Designing a nanobody against a DUF1858 domain-containing protein

The surface this nanobody covers on its target, a DUF1858 domain-containing protein, is a patch of helices and loops where methionines, leucines and a phenylalanine lie among glycines and polar side chains. Nothing here is measured: every structure and outcome is a computational prediction.

Target sequence: MAEKIADLNKTLYDLTAEYPELIDALFELGFMGVKNPVMRETHGKQMTVKTGCGHLGLDLKQVAAALRAKGFTVKE

Starting nanobody: QLQLVESGGGLVQAGGSMRLSCAASGTISEMWVGWHRQAPGKQRELVAKIGGGVTIYDDSVKGRFTISRDNTKNTVYLQMNSLKVEDTAVYYCAASVWDGISETYWGQGTQVTVSS

Predicted complex (target, then binder):
Amino acid sequence: MAEKIADLNKTLYDLTAEYPELIDALFELGFMGVKNPVMRETHGKQMTVKTGCGHLGLDLKQVAAALRAKGFTVKE
Amino acid sequence: QLQLVESGGGLVQAGGSMRLSCAASGTISEMWVGWHRQAPGKQRELVAKIGGGVTIYDDSVKGRFTISRDNTKNTVYLQMNSLKVEDTAVYYCAASVWDGISETYWGQGTQVTVSS
């Protein structure tokens, strides 16, 4: 089975380009701008899941757990 | 451009309840939408915000205030219970596409006054 790796140190742009199914998941977790392609290509290149949790006030552990529940191996 | 109009403010006794509404002129389902407040002589502060499946509250209002959204009406609500005099402020609705902190659109504000 191919392993899906969500590297929380990658930019939102790179992560969603590699795994487009993460767009809806990240949106529901509070990364609202990832549904907008223009925002992914601009702001999304300057923010990672890790730094975005700090900026947006989101709980990194909860976000990681949600990604694992979707079948990802999470690299913190 | 998106317009936000607050309503529901006014005078209320301490311990009372009040519901604020924020009506948007367009779709807000893909935005962070929240309430900020500014008391006299203080900086504007976030009260609550909702985005995707996430709600975030300032610690001073947790357990007393509830933010909710009705996407079919493009409206966000703030239910305020157990009101205290220190909740007295102008309350602003704000919407942001990206981060919910760098607000893109602001309402005009509605006054909430809590008397003892």

Residues are numbered sequentially along each chain. Each mutant is made from, and compared with, the best design so far, called the incumbent.

1. In the binder's CDR2, Gly51 grazes target Gly30 and Met32, while Gly52 grazes target Phe27, Glu28 and Met32. What would you expect from G51T with G52V? Expect weaker binding, likely. No reliable pose emerges, perhaps because branched side chains crowd this loop.

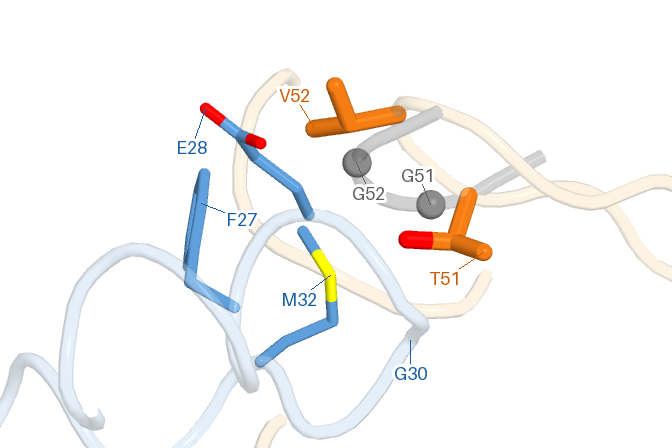
G51T and G52V near target Phe27, Glu28, Gly30 and Met32, with old side chains gray, new ones orange and target residues blue. Only one of the repeated predictions is pictured each time, with dashes for its possible hydrogen bonds; the description keeps to bonds found in a majority of the models.

2. With G51V and G52N at those same lightly touching glycines, does the binder become less sticky? Yes, it is predicted to, and its placement is uncertain. The loop may need backbone angles that glycine adopts most easily.

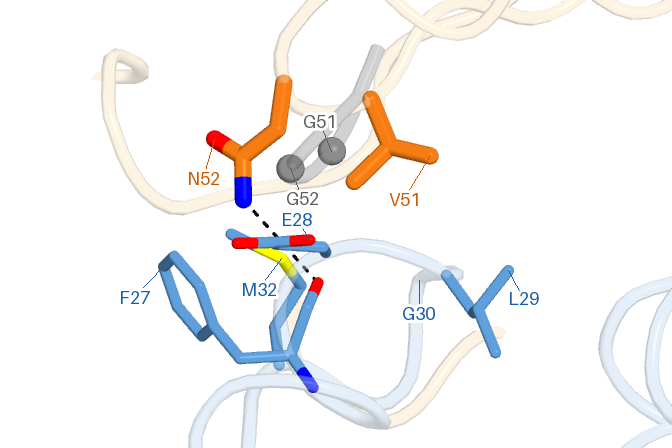
G51V and G52N beside target Phe27 through Gly30 and Met32.

3. Binder Asp99, in CDR3, rests against target His55 and hydrogen-bonds to it. Would you expect D99N, with G52R in CDR2, to loosen the hold? Yes, the modelled hold loosens, leaving no dependable pose. Arginine may not fit, though the lost negative charge could also matter.

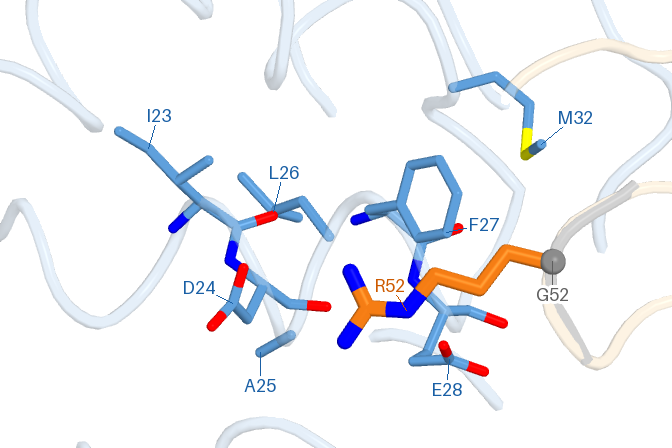
G52R laid onto the incumbent's pose, near target Ile23 through Glu28 and Met32.

4. Binder Glu30, in CDR1, lies against target Phe27, while binder Trp98 nestles among target Leu12, Gly33, Met39, His43, Gly44 and Met47. Would E30R with W98L hurt binding? Yes, it is predicted to hurt. The new contacts are uncertain, but leucine probably cannot cover what the broad indole ring does.

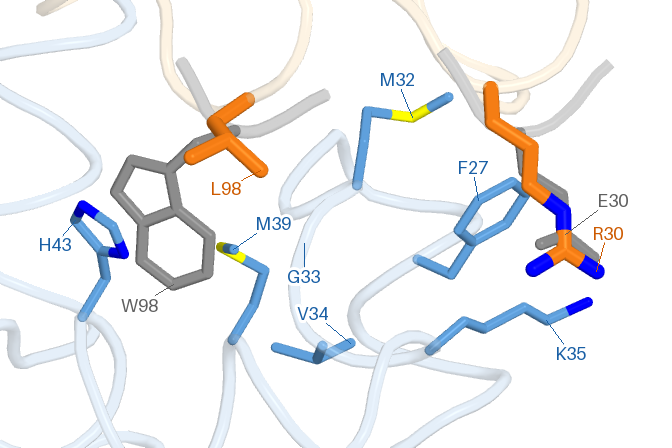
E30R and W98L with target Phe27, Lys35, Met39 and His43.

5. Binder Trp32 touches target Gly30 and Met32, hydrogen-bonding to the Gly30 backbone, and binder Gly53 bonds through its own backbone to target Glu28. What happens to binding with W32Y and G53R? It likely goes down. No convincing pose appears, and either replacement might disturb those hydrogen bonds.

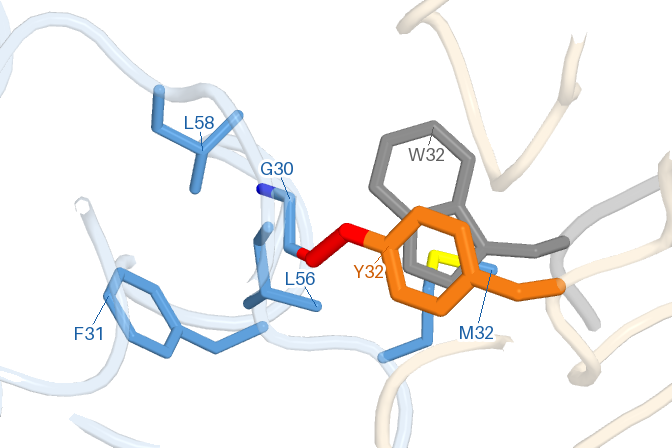
W32Y among target Gly30, Phe31, Met32, Leu56 and Leu58.

6. What would you expect if W32Y came instead with E30M, at the binder position facing target Phe27? Expect weaker binding, probably. The binder finds no clear seat. With W32Y common to two setbacks, tyrosine may be a poor substitute here, although it never appears alone.

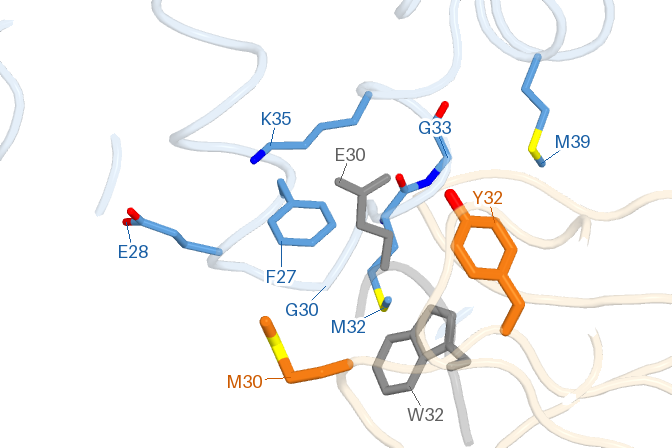
E30M and W32Y near target Phe27, Gly30 and Met32.

7. Binder Val97 leans on target Met39. With V97W, plus G52H at the glycine skimming target Phe27, is the binder less sticky? Yes, in the prediction. Its pose is unresolved, and crowding by either new ring is plausible.

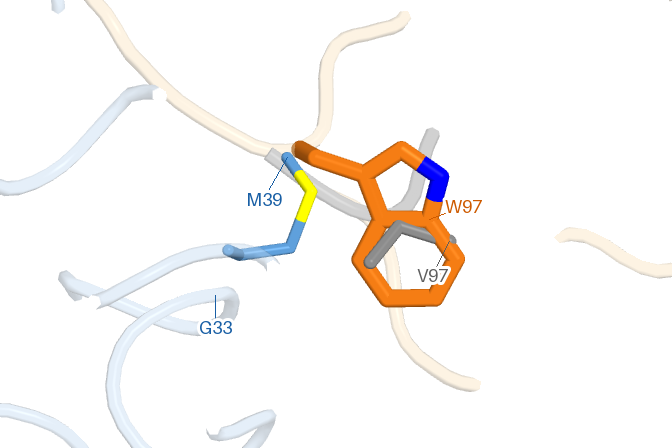
V97W beside target Gly33 and Met39.

8. Binder Ser29 only brushes target Phe27 and Met32. Would S29M, with G51D near target Gly30, loosen the hold? Yes, the computed hold loosens. Without a trustworthy pose we can only guess, but aspartate may be costly to bury beside target Met32.

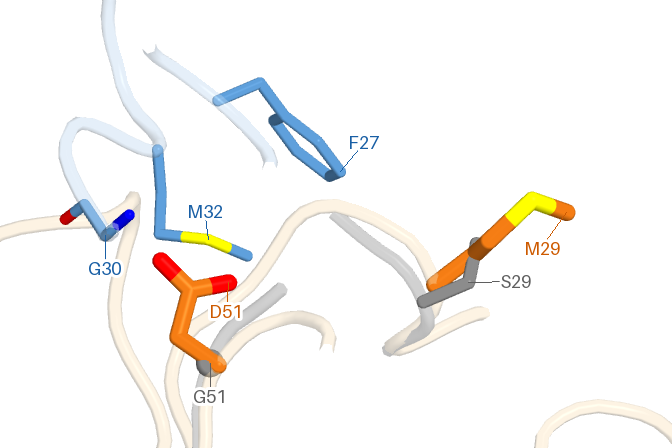
S29M and G51D laid onto the incumbent's pose, with target Phe27, Gly30 and Met32.

9. Binder Trp32 covers target Gly30 and Met32, and binder Trp98 sits by target Met39 and His43. Would W32A with W98L hurt? Yes, binding is predicted to suffer. No firm arrangement emerges, presumably because so much aromatic surface is gone.

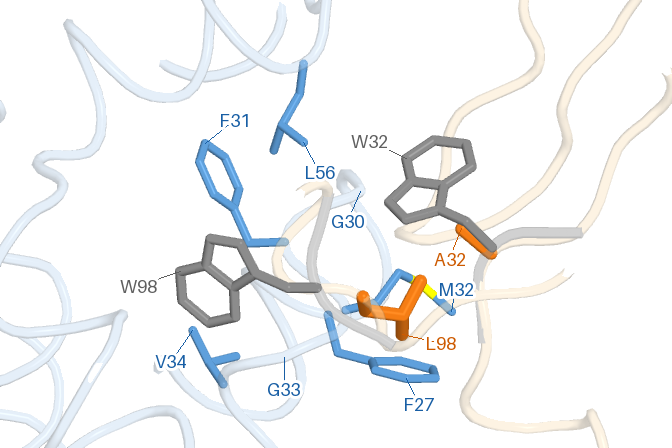
W32A and W98L laid onto the incumbent's pose, near target Gly30 through Val34 and Leu56.

10. Binder Met31, like Ser29, makes only glancing contact with target Met32. What happens to binding with S29Y and M31Y? It likely goes up, and this mutant becomes the incumbent. Binder Tyr29 lies against target Phe27 and hydrogen-bonds to Lys35, while binder Tyr31 merely grazes target Met32. Elsewhere, binder Ile101 gains contact with target His55. The aromatic pairing with Phe27 is an appealing explanation, but the two replacements share the credit.

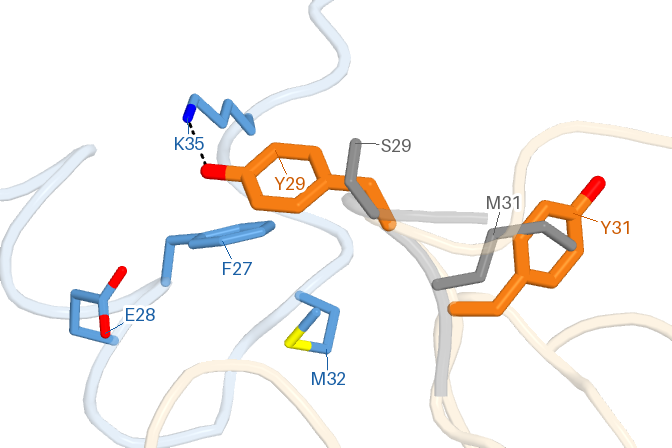
S29Y and M31Y with target Phe27, Glu28, Met32 and Lys35.

11. Binder Ile56 skims target Leu56, Gly57 and Leu58, much as binder Tyr31 skims target Met32. What would you expect from Y31H with I56R? Expect far weaker binding, with no reliable pose. Such faint original contacts do not explain so large a loss.

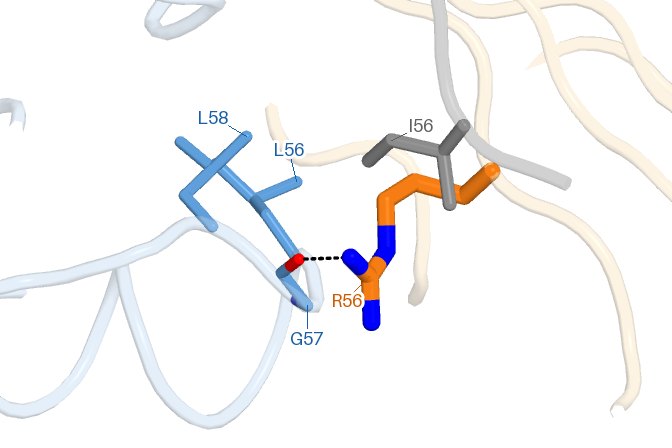
I56R beside target Leu56, Gly57 and Leu58.

12. Binder Trp98 now also reaches target Leu56, while binder Gly52 still grazes target Phe27, Glu28 and Met32. With G52W and W98V, does the binder become less sticky? Yes, far less, by prediction. Its placement is unsettled, possibly because bulk is added where room is scarce and removed where it is useful.

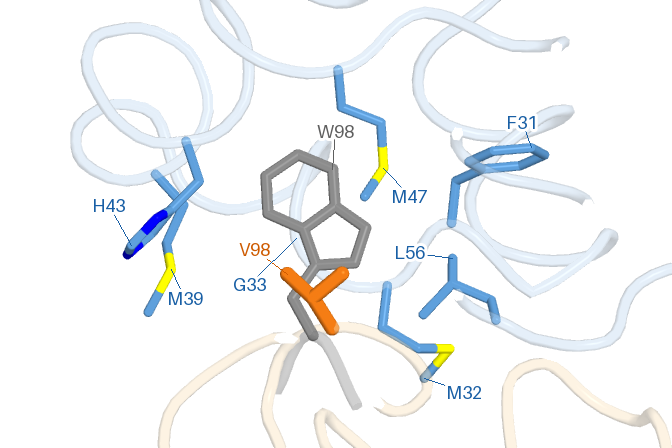
W98V laid onto the incumbent's pose, among target Met39, His43, Met47 and Leu56.

13. Binder Val97 meets target Met39, and binder Ile101 meets target His43, Met47 and His55. Would you expect V97L with I101L to loosen the hold? No, the predicted hold tightens greatly, and both replacements join the incumbent. Leu97 keeps the Met39 contact, and Leu101 keeps only His55. Binder Glu30 leaves target Phe27 to hydrogen-bond with Asn36, binder Trp32 trades its bond to target Gly30 for contact with Leu56, and binder Trp98 gains target Phe31. The leucines may together let the whole interface settle differently, since they change shape while staying hydrophobic.

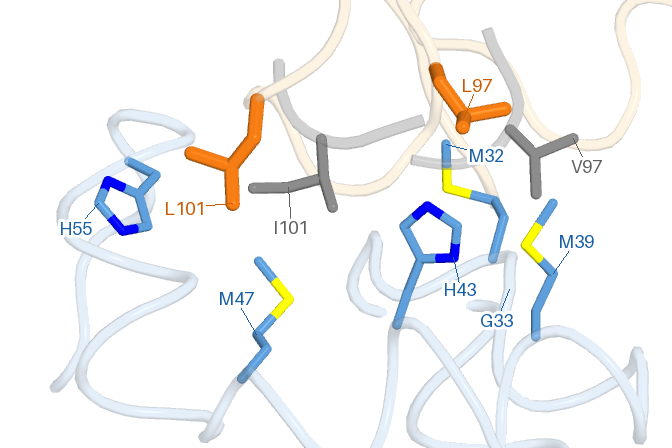
V97L and I101L with target Met39, His43, Met47 and His55.

14. Binder Asp99 now rests on target Met47, and binder Gly53 keeps its backbone bonds to target Glu28. Would G53R with D99G hurt? Yes, it is predicted to hurt badly. Arg53 retains a backbone bond and adds a salt bridge to Glu28, but Gly99 scarcely reaches target His55 and Leu56, and binder Glu30 loses target Asn36. Lost packing and a floppier CDR3 may outweigh the salt bridge, or arginine may itself strain CDR2.

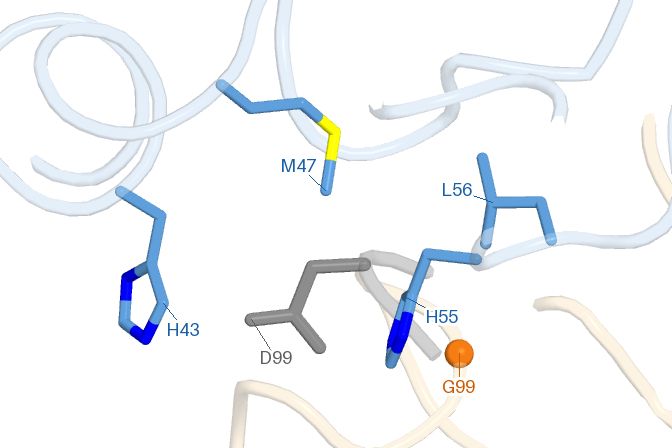
D99G near target His43, Met47, His55 and Leu56.

15. Binder Glu30 bonds to target Asn36, and binder Leu97 touches target Met39. What happens to binding when E30D and L97V shorten both? It likely falls steeply. Asp30 lies against target Phe27 instead of bonding to Asn36, while Val97 still touches Met39. Binder Trp32 loses target Leu56, and binder Trp98 swaps target Met32 for Met39. Reach seems to matter at one or both positions.

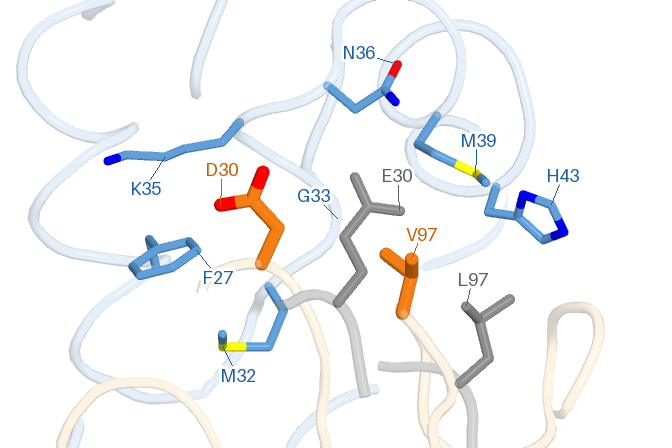
E30D and L97V with target Phe27, Asn36 and Met39.

16. Binder Trp98 sits among target Leu12, Phe31, Met32, Gly33, His43 and Met47, the last also touched by binder Asp99. What would you expect from W98M with D99M? Expect much weaker binding. Binder Met98 reaches only target Met39, His43 and Met47, binder Met99 finds target Leu56, and the bond to target Asn36 disappears. A flexible chain probably fills this space less well than a rigid ring.

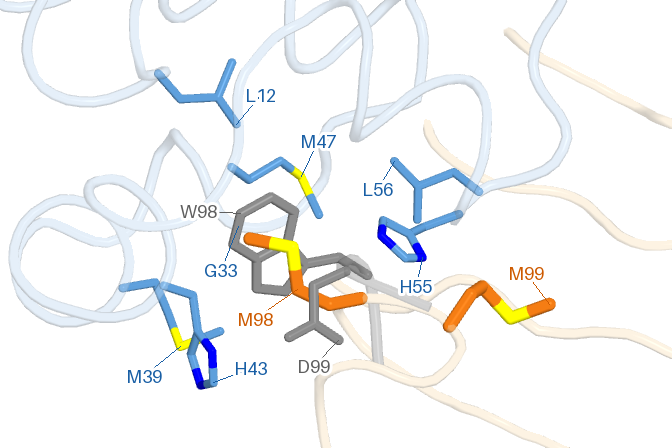
W98M and D99M among target Leu12, Met39, His43, Met47 and Leu56.

17. With W98Y in that same cluster, and G53R opposite target Glu28, does the binder become less sticky? Yes, it is predicted to be far less so. Binder Tyr98 rests only on target Gly33 and Met39, and the bond to target Asn36 is lost. Binder Arg53 forms a salt bridge with target Glu28 but also approaches the like charge of target Lys70. Reduced packing and repulsion may both contribute.

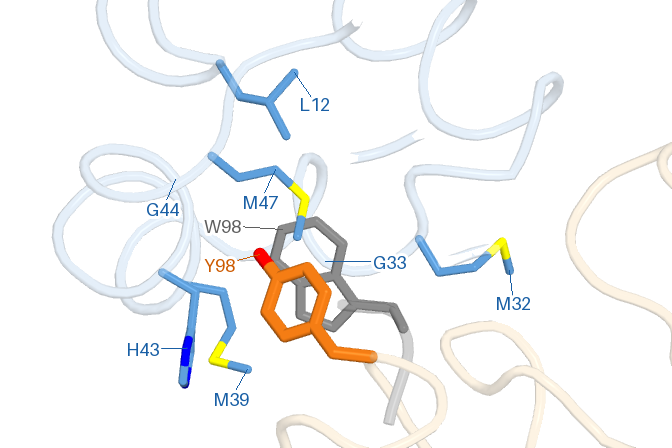
W98Y among target Leu12, Gly33, Met39, His43 and Met47.

The best design overall is mutant 13, carrying S29Y, M31Y, V97L and I101L. It is predicted to bind far better than the starting nanobody, with moderate confidence in the modelled interface.

Final sequence: QLQLVESGGGLVQAGGSMRLSCAASGTIYEYWVGWHRQAPGKQRELVAKIGGGVTIYDDSVKGRFTISRDNTKNTVYLQMNSLKVEDTAVYYCAASLWDGLSETYWGQGTQVTVSS

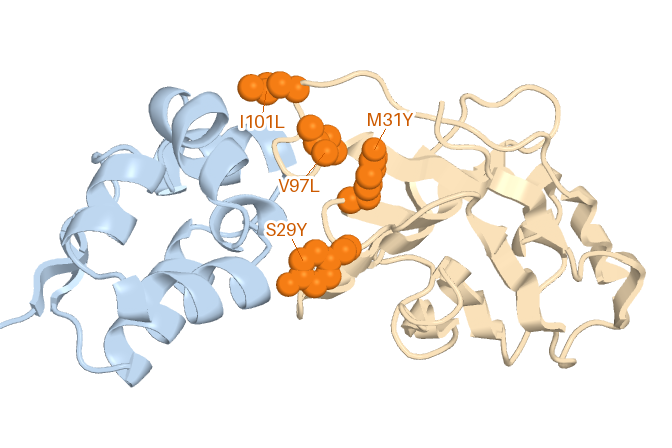
The final complex, with the target pale blue, the binder pale orange and the changed side chains as orange spheres.

So what does this target want? The predictions favor tryptophan at binder positions 32 and 98, the first spread over target Gly30, Met32, Leu56 and Leu58, the second reaching Leu12, Phe31, His43 and Met47. They favor leucines at binder positions 97 and 101, against target Met39 and His55, and tyrosines at 29 and 31, the former against target Phe27, though each gain belongs to a pair. Polar links complete the modelled interface: binder Glu30 reaches target Asn36, binder Lys49 bonds to the backbone of target Leu56, and the backbone of binder Gly53 bonds to target Glu28. Binder Val54 and Asp99 add packing against target Leu29 and Met47, respectively.

The predictions argue against adding side chains to binder glycines 51 to 53, shrinking either tryptophan, or introducing arginine at the positions tried, with the caution that every such replacement comes with another. Nor do they reward a hydrogen bond or salt bridge for its own sake: the bond from binder Trp32 to target Gly30 returns in several much poorer mutants. What they appear to favor is a close fit of aromatic and aliphatic side chains across the whole patch.